The target is a bacterial NADPH-dependent 7-cyano-7-deazaguanine reductase: MQSDESRRDILEVFDNTFPNRDYEIETICPEFTSVCPKTGQPDFGVIEFRYVPDEVCVELKSLKFYLQSFRNDGIFYENVTNTILDDLVAKLAPRKITVTAKFSPRGGISTNVVVNWEKPAN

The starting design is a 70-residue minibinder: GRPLPPIGTPEFRRYADKYIDVAQRYKRQNRRTLTDELFEAFRDRLDAFVDRRFDAFLALSDDEVIRAVQ

Predicted structure:
């Protein structure tokens, strides 16, 4: 999934200048949207992720554009959340990361999708 | 009502962008009082308006749409 036109390439990174300690960054992105693939109706959510950086951190303006790129995509909640995890792992190679997507209710049902990844031990 | 434009078409993009803009504007206008239940109810009314009045939905301003569905 690495090409000049891939969605992943929207994400930019900058150097982690404190690589000698573990610290957690929590980023909360409250205006996420995508589209239900069955109905064509927009879905609304909050994307939260917590990660322990290794060599790099995500640049937040690029993260905003990356998340906005989903707004017309017909994609199930489970799939979009896993796609976001995979893209963040590929660009950040964090020591660990958890992505939580909290979707606004439809028909009285709220869905949260929680996905995580941890860099393998040496 | 009529079916929505197919996902991936320019007409679908206009619909989805407008819907999202209207819904986010509604959330910002009601930030202090908004609950999940109120936002779901608003989206249900917006969906009904889109189904009943698709051309008007696209043509009206975001605020005019919000007023029409309240």

The site centres on a largely nonpolar strand surface formed by the target's Thr33, Val35, Pro42 and Phe44. Around it lie Glu31, Arg71, Asn72 and a loop running from Ser104 to Gly108. The binder lays its first helix across the strands and meets that loop with its second. None of these binders has been made or tested; all structures and outcomes are computed. Each mutant is built on the best design so far, the incumbent, and compared with it.

The first mutant changes leucine 4 to tyrosine and tyrosine 19 to isoleucine. Leu4, in the binder's opening loop, touches target Gly40, while Tyr19 on the first helix covers target Pro42 and Phe44. Judged against the incumbent, the pair confers greatly diminished predicted binding. Tyr4 spreads over target Thr39, Gly40 and Gln41 and hydrogen bonds to the Gly40 backbone, but Ile19 reaches only Pro42. Losing aromatic contact with Phe44 may outweigh the gains in the loop, though neither replacement is tried alone.

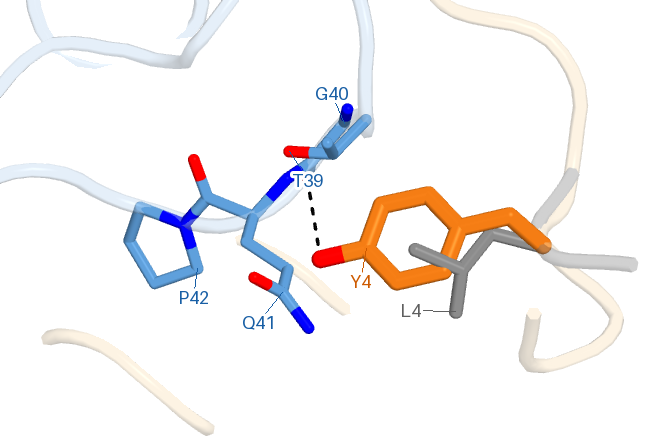
Leucine 4 to tyrosine, with the old side chain gray, the new one orange, and target Thr39, Gly40, Gln41 and Pro42 blue. Only one of the repeated predictions is pictured each time, with dashes for its possible hydrogen bonds; the text goes by what most predictions agree on, which may be fewer bonds.

Next come phenylalanine 12 to isoleucine and tyrosine 15 to isoleucine, both on the first helix. Phe12 rests on target Val35 and Gly40, and Tyr15 on target Pro42. This mutant is predicted to bind much less tightly than the incumbent. Neither isoleucine keeps a lasting contact, and binder Ile7 loses target Val35 and Pro37. The shorter, branched side chains probably cannot span the gap that the rings fill.

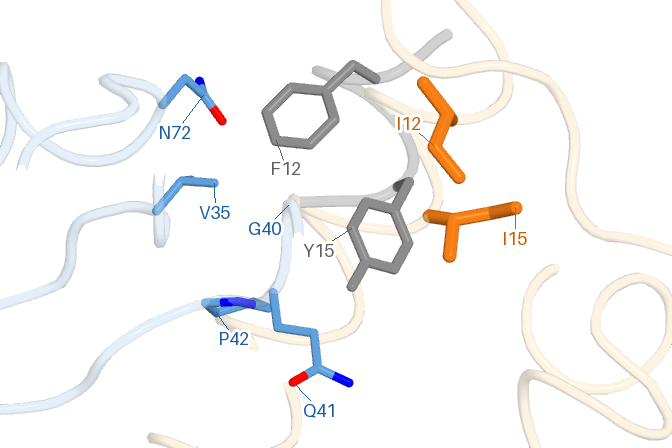
Phenylalanine 12 and tyrosine 15 to isoleucine, near target Val35, Gly40 and Pro42.

Another mutant combines arginine 13 to lysine, aspartate 17 to asparagine and alanine 23 to glycine, all on the first helix. Arg13 and Asp17 hydrogen bond to target Asn72, Asp17 forms a salt bridge with target Arg71, and Ala23 touches target Phe44. The combination makes for a better predicted binder and becomes the incumbent. Asn17 keeps the hydrogen bond without the salt bridge, while Lys13 and Gly23 only graze their partners. These contacts do not explain the gain.

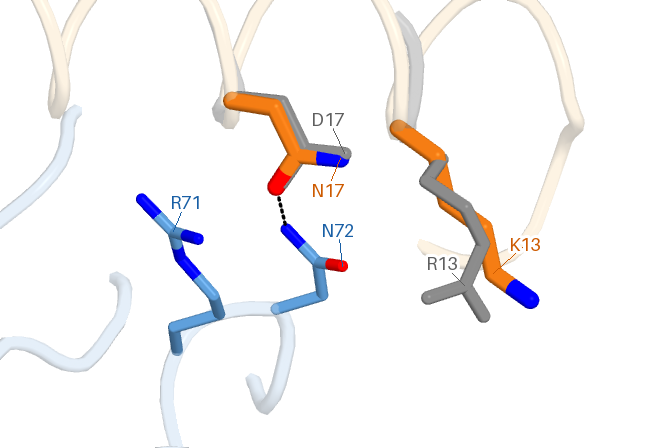
Aspartate 17 to asparagine and arginine 13 to lysine, beside target Arg71 and Asn72.

On that background come leucine 4 to valine, isoleucine 20 to phenylalanine and glutamine 24 to isoleucine. Leu4 now only brushes the target. On the first helix, Ile20 sits against target Thr33, Pro42 and Arg71, while Gln24 touches target Glu31 and Phe44 and hydrogen bonds to the Glu31 backbone. Together the replacements confer sharply diminished computed binding. Phe20 adds target Ser34, Val35 and Phe44, but Ile24 retains only packing against Glu31, Val4 disengages, and binder Ile7 loses Val35 and Pro37. The bulky ring may disturb how the helix sits, although the other replacements could share the blame.

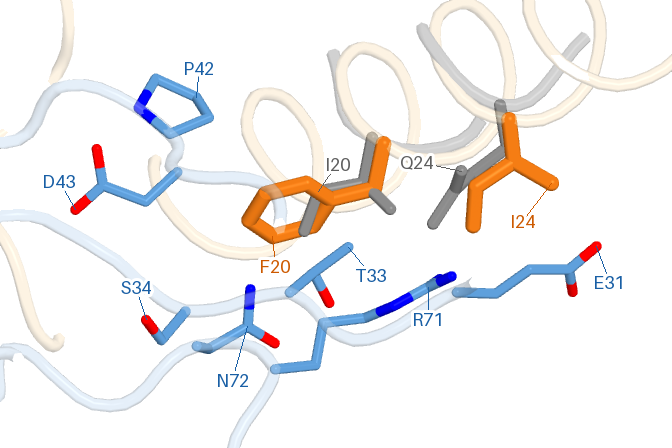
Isoleucine 20 to phenylalanine and glutamine 24 to isoleucine, with target Glu31, Thr33, Pro42 and Arg71.

The next mutant takes isoleucine 7 to aspartate, tyrosine 15 to glutamine and arginine 43 to phenylalanine. Ile7, in the opening loop, covers target Val35, Pro37 and Gly40, and Tyr15 meets target Pro42. Arg43, on the second helix, lies against target Phe44 and Arg106 and hydrogen bonds to the backbone of target Pro105. The mutant is expected to bind far less tightly. It cannot be placed reliably on the target, so there are no new contacts to read. Putting polar groups at two nonpolar contacts is a plausible cause.

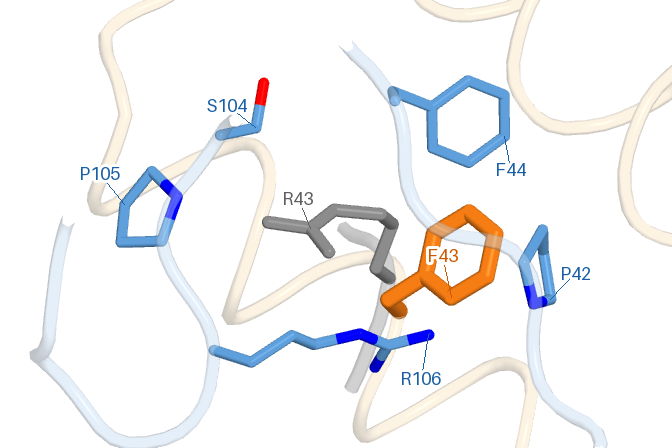
Arginine 43 to phenylalanine, shown with target Phe44, Pro105 and Arg106.

Now take glutamine 24 to leucine with phenylalanine 57 to histidine. Gln24 has its contacts with target Glu31 and Phe44, whereas Phe57, on the third helix, has no regular partner on the target. The pair makes for a better binder in the prediction, and both are carried forward. Leu24 gives up the backbone hydrogen bond but fits against target Glu31, Thr33 and Phe44. Binder Arg43 also gains a hydrogen bond to the target's Pro42 backbone and a salt bridge with its Asp43. Since His57 stays off the interface, nonpolar packing by leucine is the likelier cause, though it is not isolated.

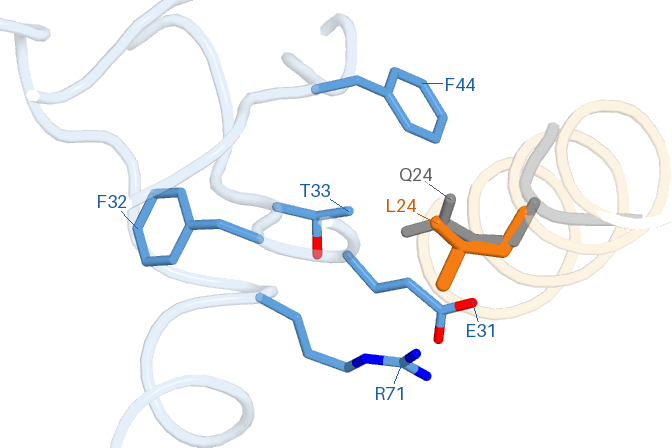
Glutamine 24 to leucine, among target Glu31, Thr33 and Phe44.

Alanine 16 to glycine is then paired with arginine 43 to tyrosine. Ala16, on the first helix, skims target Pro42 and Asn72, and Arg43 engages target Pro42, Asp43, Phe44, Pro105 and Arg106. Judged against the incumbent, these confer diminished predicted binding. Tyr43 contacts target Phe44, Ser104 and Arg106 and keeps the Pro105 hydrogen bond, but loses the links to Pro42 and Asp43. The ring may fit poorly, or the flexible glycine may loosen the helix.

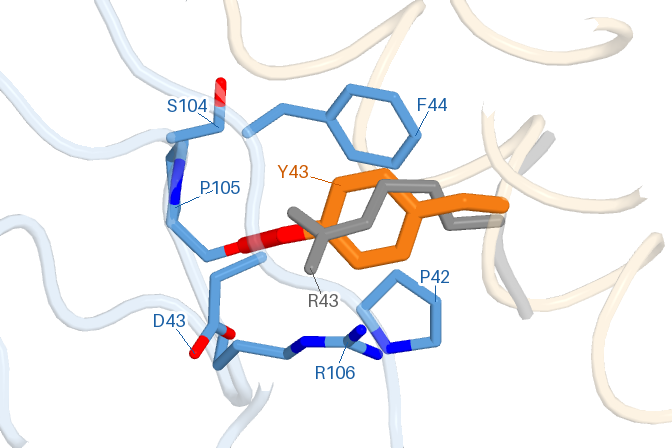
Arginine 43 to tyrosine, with target Pro42, Asp43, Phe44 and Ser104 through Arg106.

Isoleucine 20 to alanine alters just the side chain that meets target Thr33, Pro42 and Arg71. This mutant is modelled as binding less tightly than the incumbent. Ala20 still touches Thr33 and Arg71 but falls short of Pro42, suggesting that a methyl group leaves this nonpolar space underfilled.

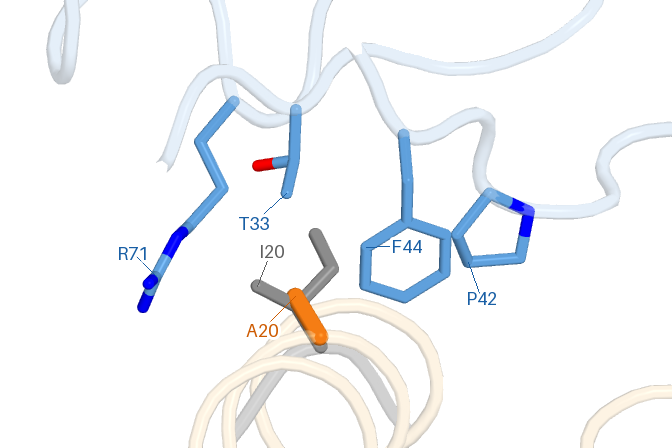
Isoleucine 20 to alanine, facing target Thr33, Pro42, Phe44 and Arg71.

Arginine 43 to leucine replaces the residue that bonds to target Pro42, Asp43 and Pro105 and lies against target Phe44 and Arg106. It makes for an essentially unchanged predicted binder, so the incumbent stays. Leu43 keeps the packing against Phe44 and Arg106 with none of the polar bonds. Those bonds may be worth little, or their loss may be offset by removing a positive charge next to Arg106. Either way, lost bonds alone seem unlikely to explain the tyrosine mutant.

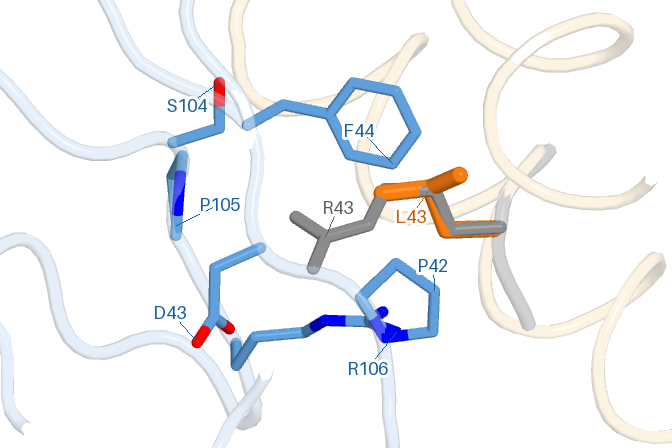
Arginine 43 to leucine, near target Asp43, Phe44, Pro105 and Arg106.

Lysine 27 to glutamate reverses a charge on the first helix, where the lysine lightly touches target Pro30. It confers no appreciable change in computed binding and is not kept. Glu27 makes no persistent contact, as might be expected of a peripheral position.

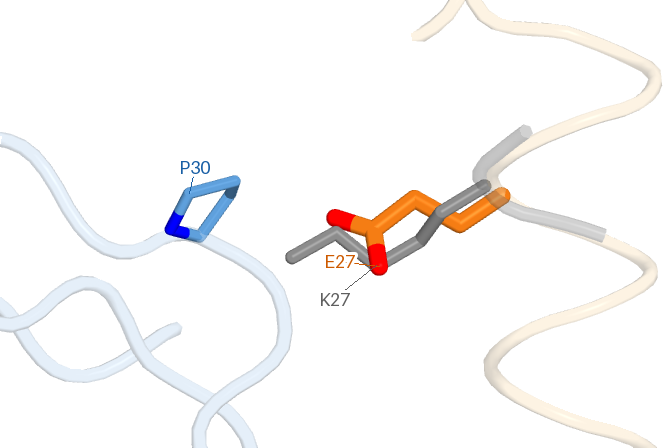
Lysine 27 to glutamate, beside target Pro30.

Glutamate 40 to aspartate shortens a second-helix side chain that lies along target Pro105 and Arg106 and hydrogen bonds to the backbone of target Gly107 and Gly108. The mutant is predicted to bind less tightly. Asp40 holds only the bond to Gly108. The charge is the same, so the likely issue is reach: glutamate's extra methylene lets its carboxylate get to the loop's backbone amides.

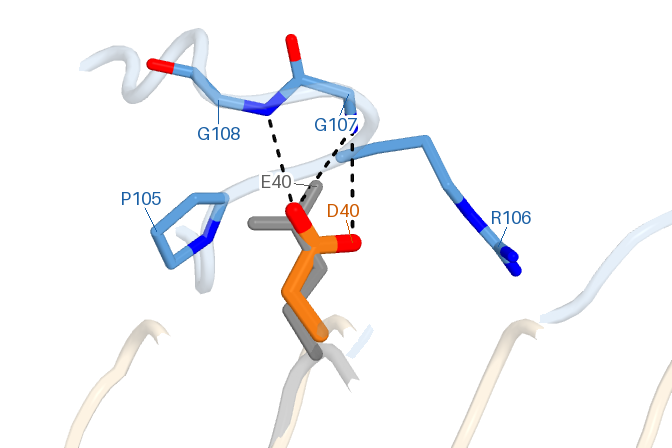
Glutamate 40 to aspartate, at the target loop from Pro105 to Gly108.

Arginine 28 to glutamate reverses the charge of a first-helix residue that forms a salt bridge with target Glu31. This makes for a worse binder in the prediction. Glu28 has no stable contact, probably because an attraction has become a repulsion. Unlike its neighbour at position 27, Arg28 has a charged partner to lose.

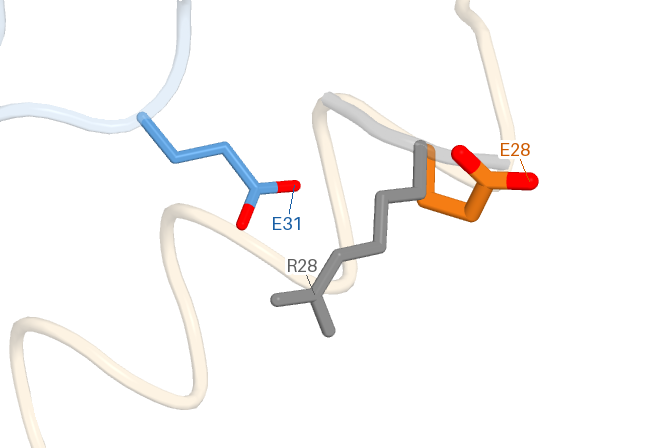
Arginine 28 to glutamate, opposite target Glu31.

Lysine 13 to asparagine changes a residue that only grazes target Asn72. Against the incumbent, it confers about the same predicted binding, and lysine stays. Asn13 settles against Asn72, but this small polar contact apparently adds little.

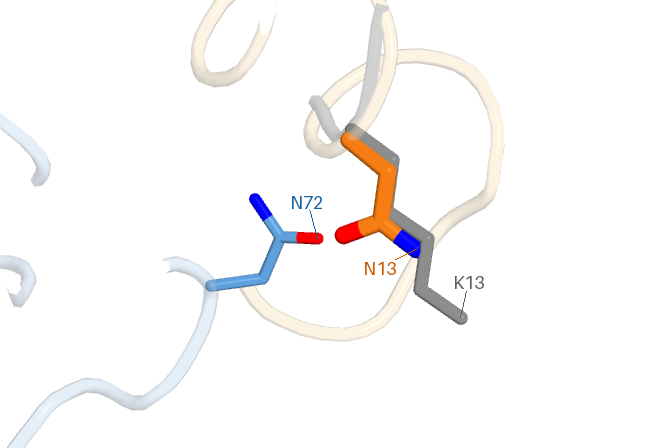
Lysine 13 to asparagine, next to target Asn72.

Lysine 13 to glutamine, asparagine 17 to histidine and lysine 27 to tyrosine arrive together. Asn17 hydrogen bonds to target Asn72, while Lys13 and Lys27 make glancing contact with target Asn72 and Pro30 respectively. This mutant is computed to bind far less tightly. His17 keeps the hydrogen bond and adds contact with target Arg71, while Gln13 and Tyr27 remain marginal. Elsewhere, binder Arg31 gains a salt bridge with target Glu31, and binder Arg43 loses target Pro42, Asp43 and Arg106. That hints at a shift of the whole binder, but does not clearly account for so large a drop.

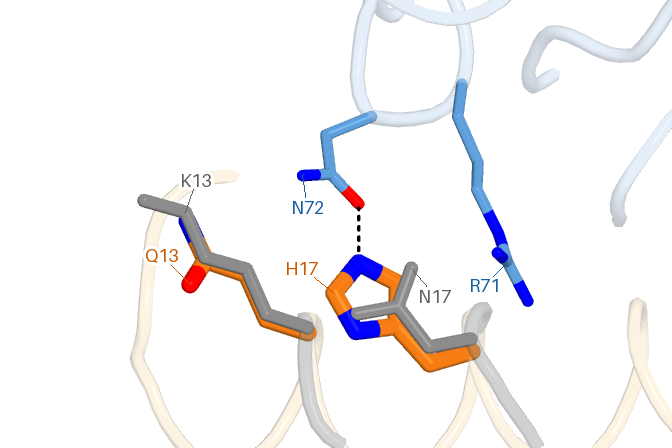
Asparagine 17 to histidine and lysine 13 to glutamine, with target Arg71 and Asn72.

Phenylalanine 12 to histidine changes the ring resting on target Val35 and Gly40. It makes for a better predicted binder, which becomes the incumbent. His12 stays against Val35 and hydrogen bonds to the Gly40 backbone. Binder Ile7, Lys13 and Lys27 pick up contacts with target Gly74, Asn72 and Pro30 respectively, while binder Arg43 loses its bonds to target Pro42 and Asp43. Histidine probably suits this spot because it keeps a flat ring, which isoleucine lacks, and adds a polar partner for the target's backbone.

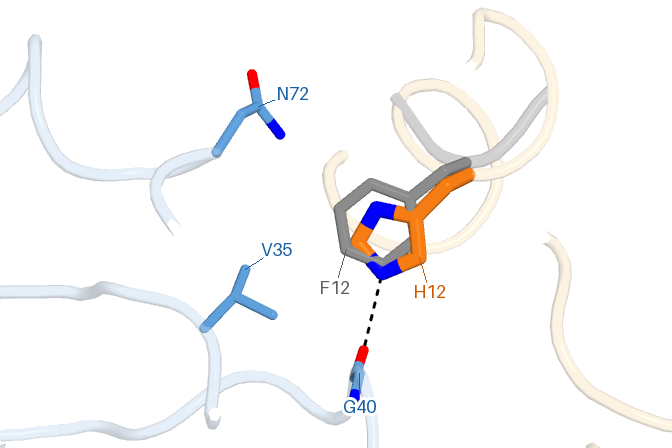
Phenylalanine 12 to histidine, near target Val35, Gly40 and Asn72.

Asparagine 17 to aspartate restores the starting residue at a position that hydrogen bonds to target Asn72. The mutant is expected to bind about as tightly as the incumbent, so asparagine is retained. Asp17 keeps that bond and recovers the salt bridge with target Arg71, whose benefit may be cancelled by the cost of shedding water. This also casts doubt on Asn17 as the source of the earlier three-replacement gain.

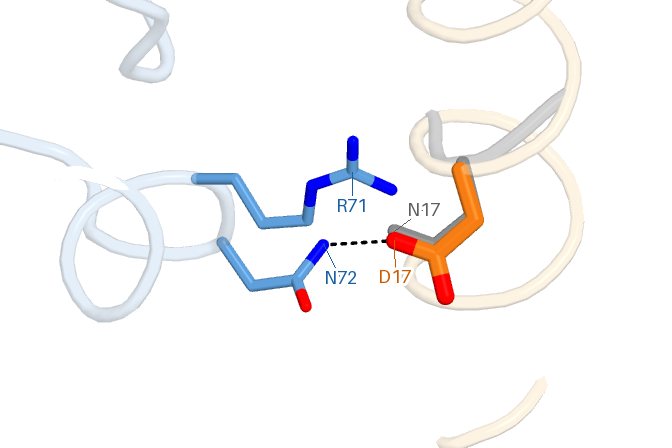
Asparagine 17 to aspartate, beside target Arg71 and Asn72.

Arginine 43 to leucine returns with His12 in place. Here Arg43 touches target Phe44, bonds to the target's Pro105 backbone and sits near its Arg106. The replacement confers no real change in modelled binding and is not adopted. Leu43 touches only Phe44, suggesting again that arginine's polar interactions bring little net benefit.

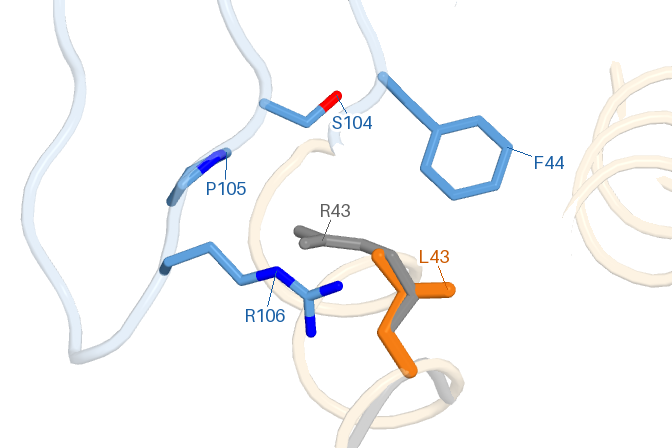
Arginine 43 to leucine, with target Phe44, Ser104, Pro105 and Arg106.

Isoleucine 20 to alanine is also repeated on this incumbent, where Ile20 still meets target Thr33, Pro42 and Arg71. It makes for a far worse predicted binder. Ala20 now retains only Thr33, and losing Arg71 as well as Pro42 may explain the heavier penalty.

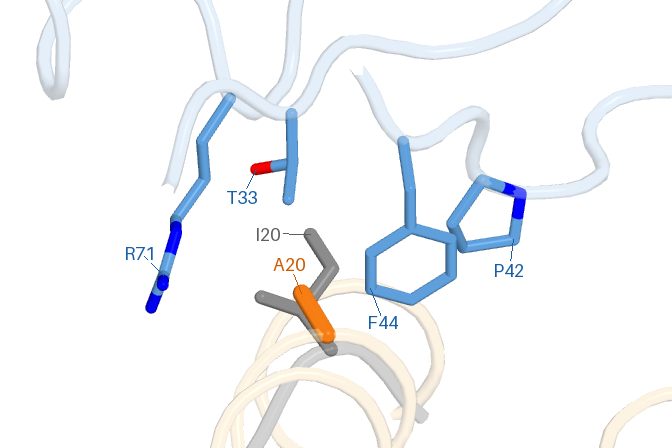
Isoleucine 20 to alanine, among target Thr33, Pro42, Phe44 and Arg71.

The best design overall carries histidine 12, lysine 13, asparagine 17, glycine 23, leucine 24 and histidine 57. It has a confidently modelled interface and is predicted to bind far better than the start: GRPLPPIGTPEHKRYANKYIDVGLRYKRQNRRTLTDELFEAFRDRLDAFVDRRFDAHLALSDDEVIRAVQ

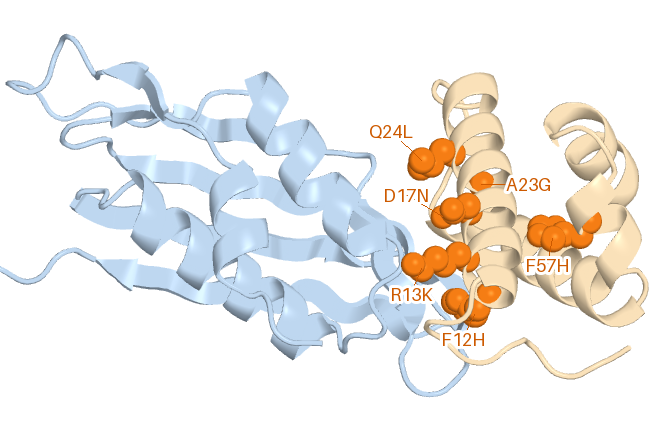
The whole final complex, with the target pale blue, the binder pale orange and the side chains that differ from the start as orange spheres.

For this target, the predictions favor close nonpolar coverage of its Thr33, Val35, Pro42 and Phe44. On the binder, the clearest case is isoleucine at 20, where alanine is too small and phenylalanine appears only in a much poorer mutant. Isoleucine at 7, tyrosines at 15 and 19 and leucine at 24 complete the patch, though their evidence comes from combined replacements. Around it, the favored polar residues are histidine at 12 for the target's Gly40 backbone, arginine at 28 for its Glu31, and glutamate at 40 for its Gly107 and Gly108 backbone.

Binder positions 13, 17, 27 and 43 tolerate the single replacements tried, so an extra hydrogen bond or salt bridge there need not improve predicted binding. The predictions argue against shortening the side chains at 20 or 40, placing an acid at 28, trading the first helix's aromatic rings for isoleucine, and assuming that a residue which touches more of the target must fit it better.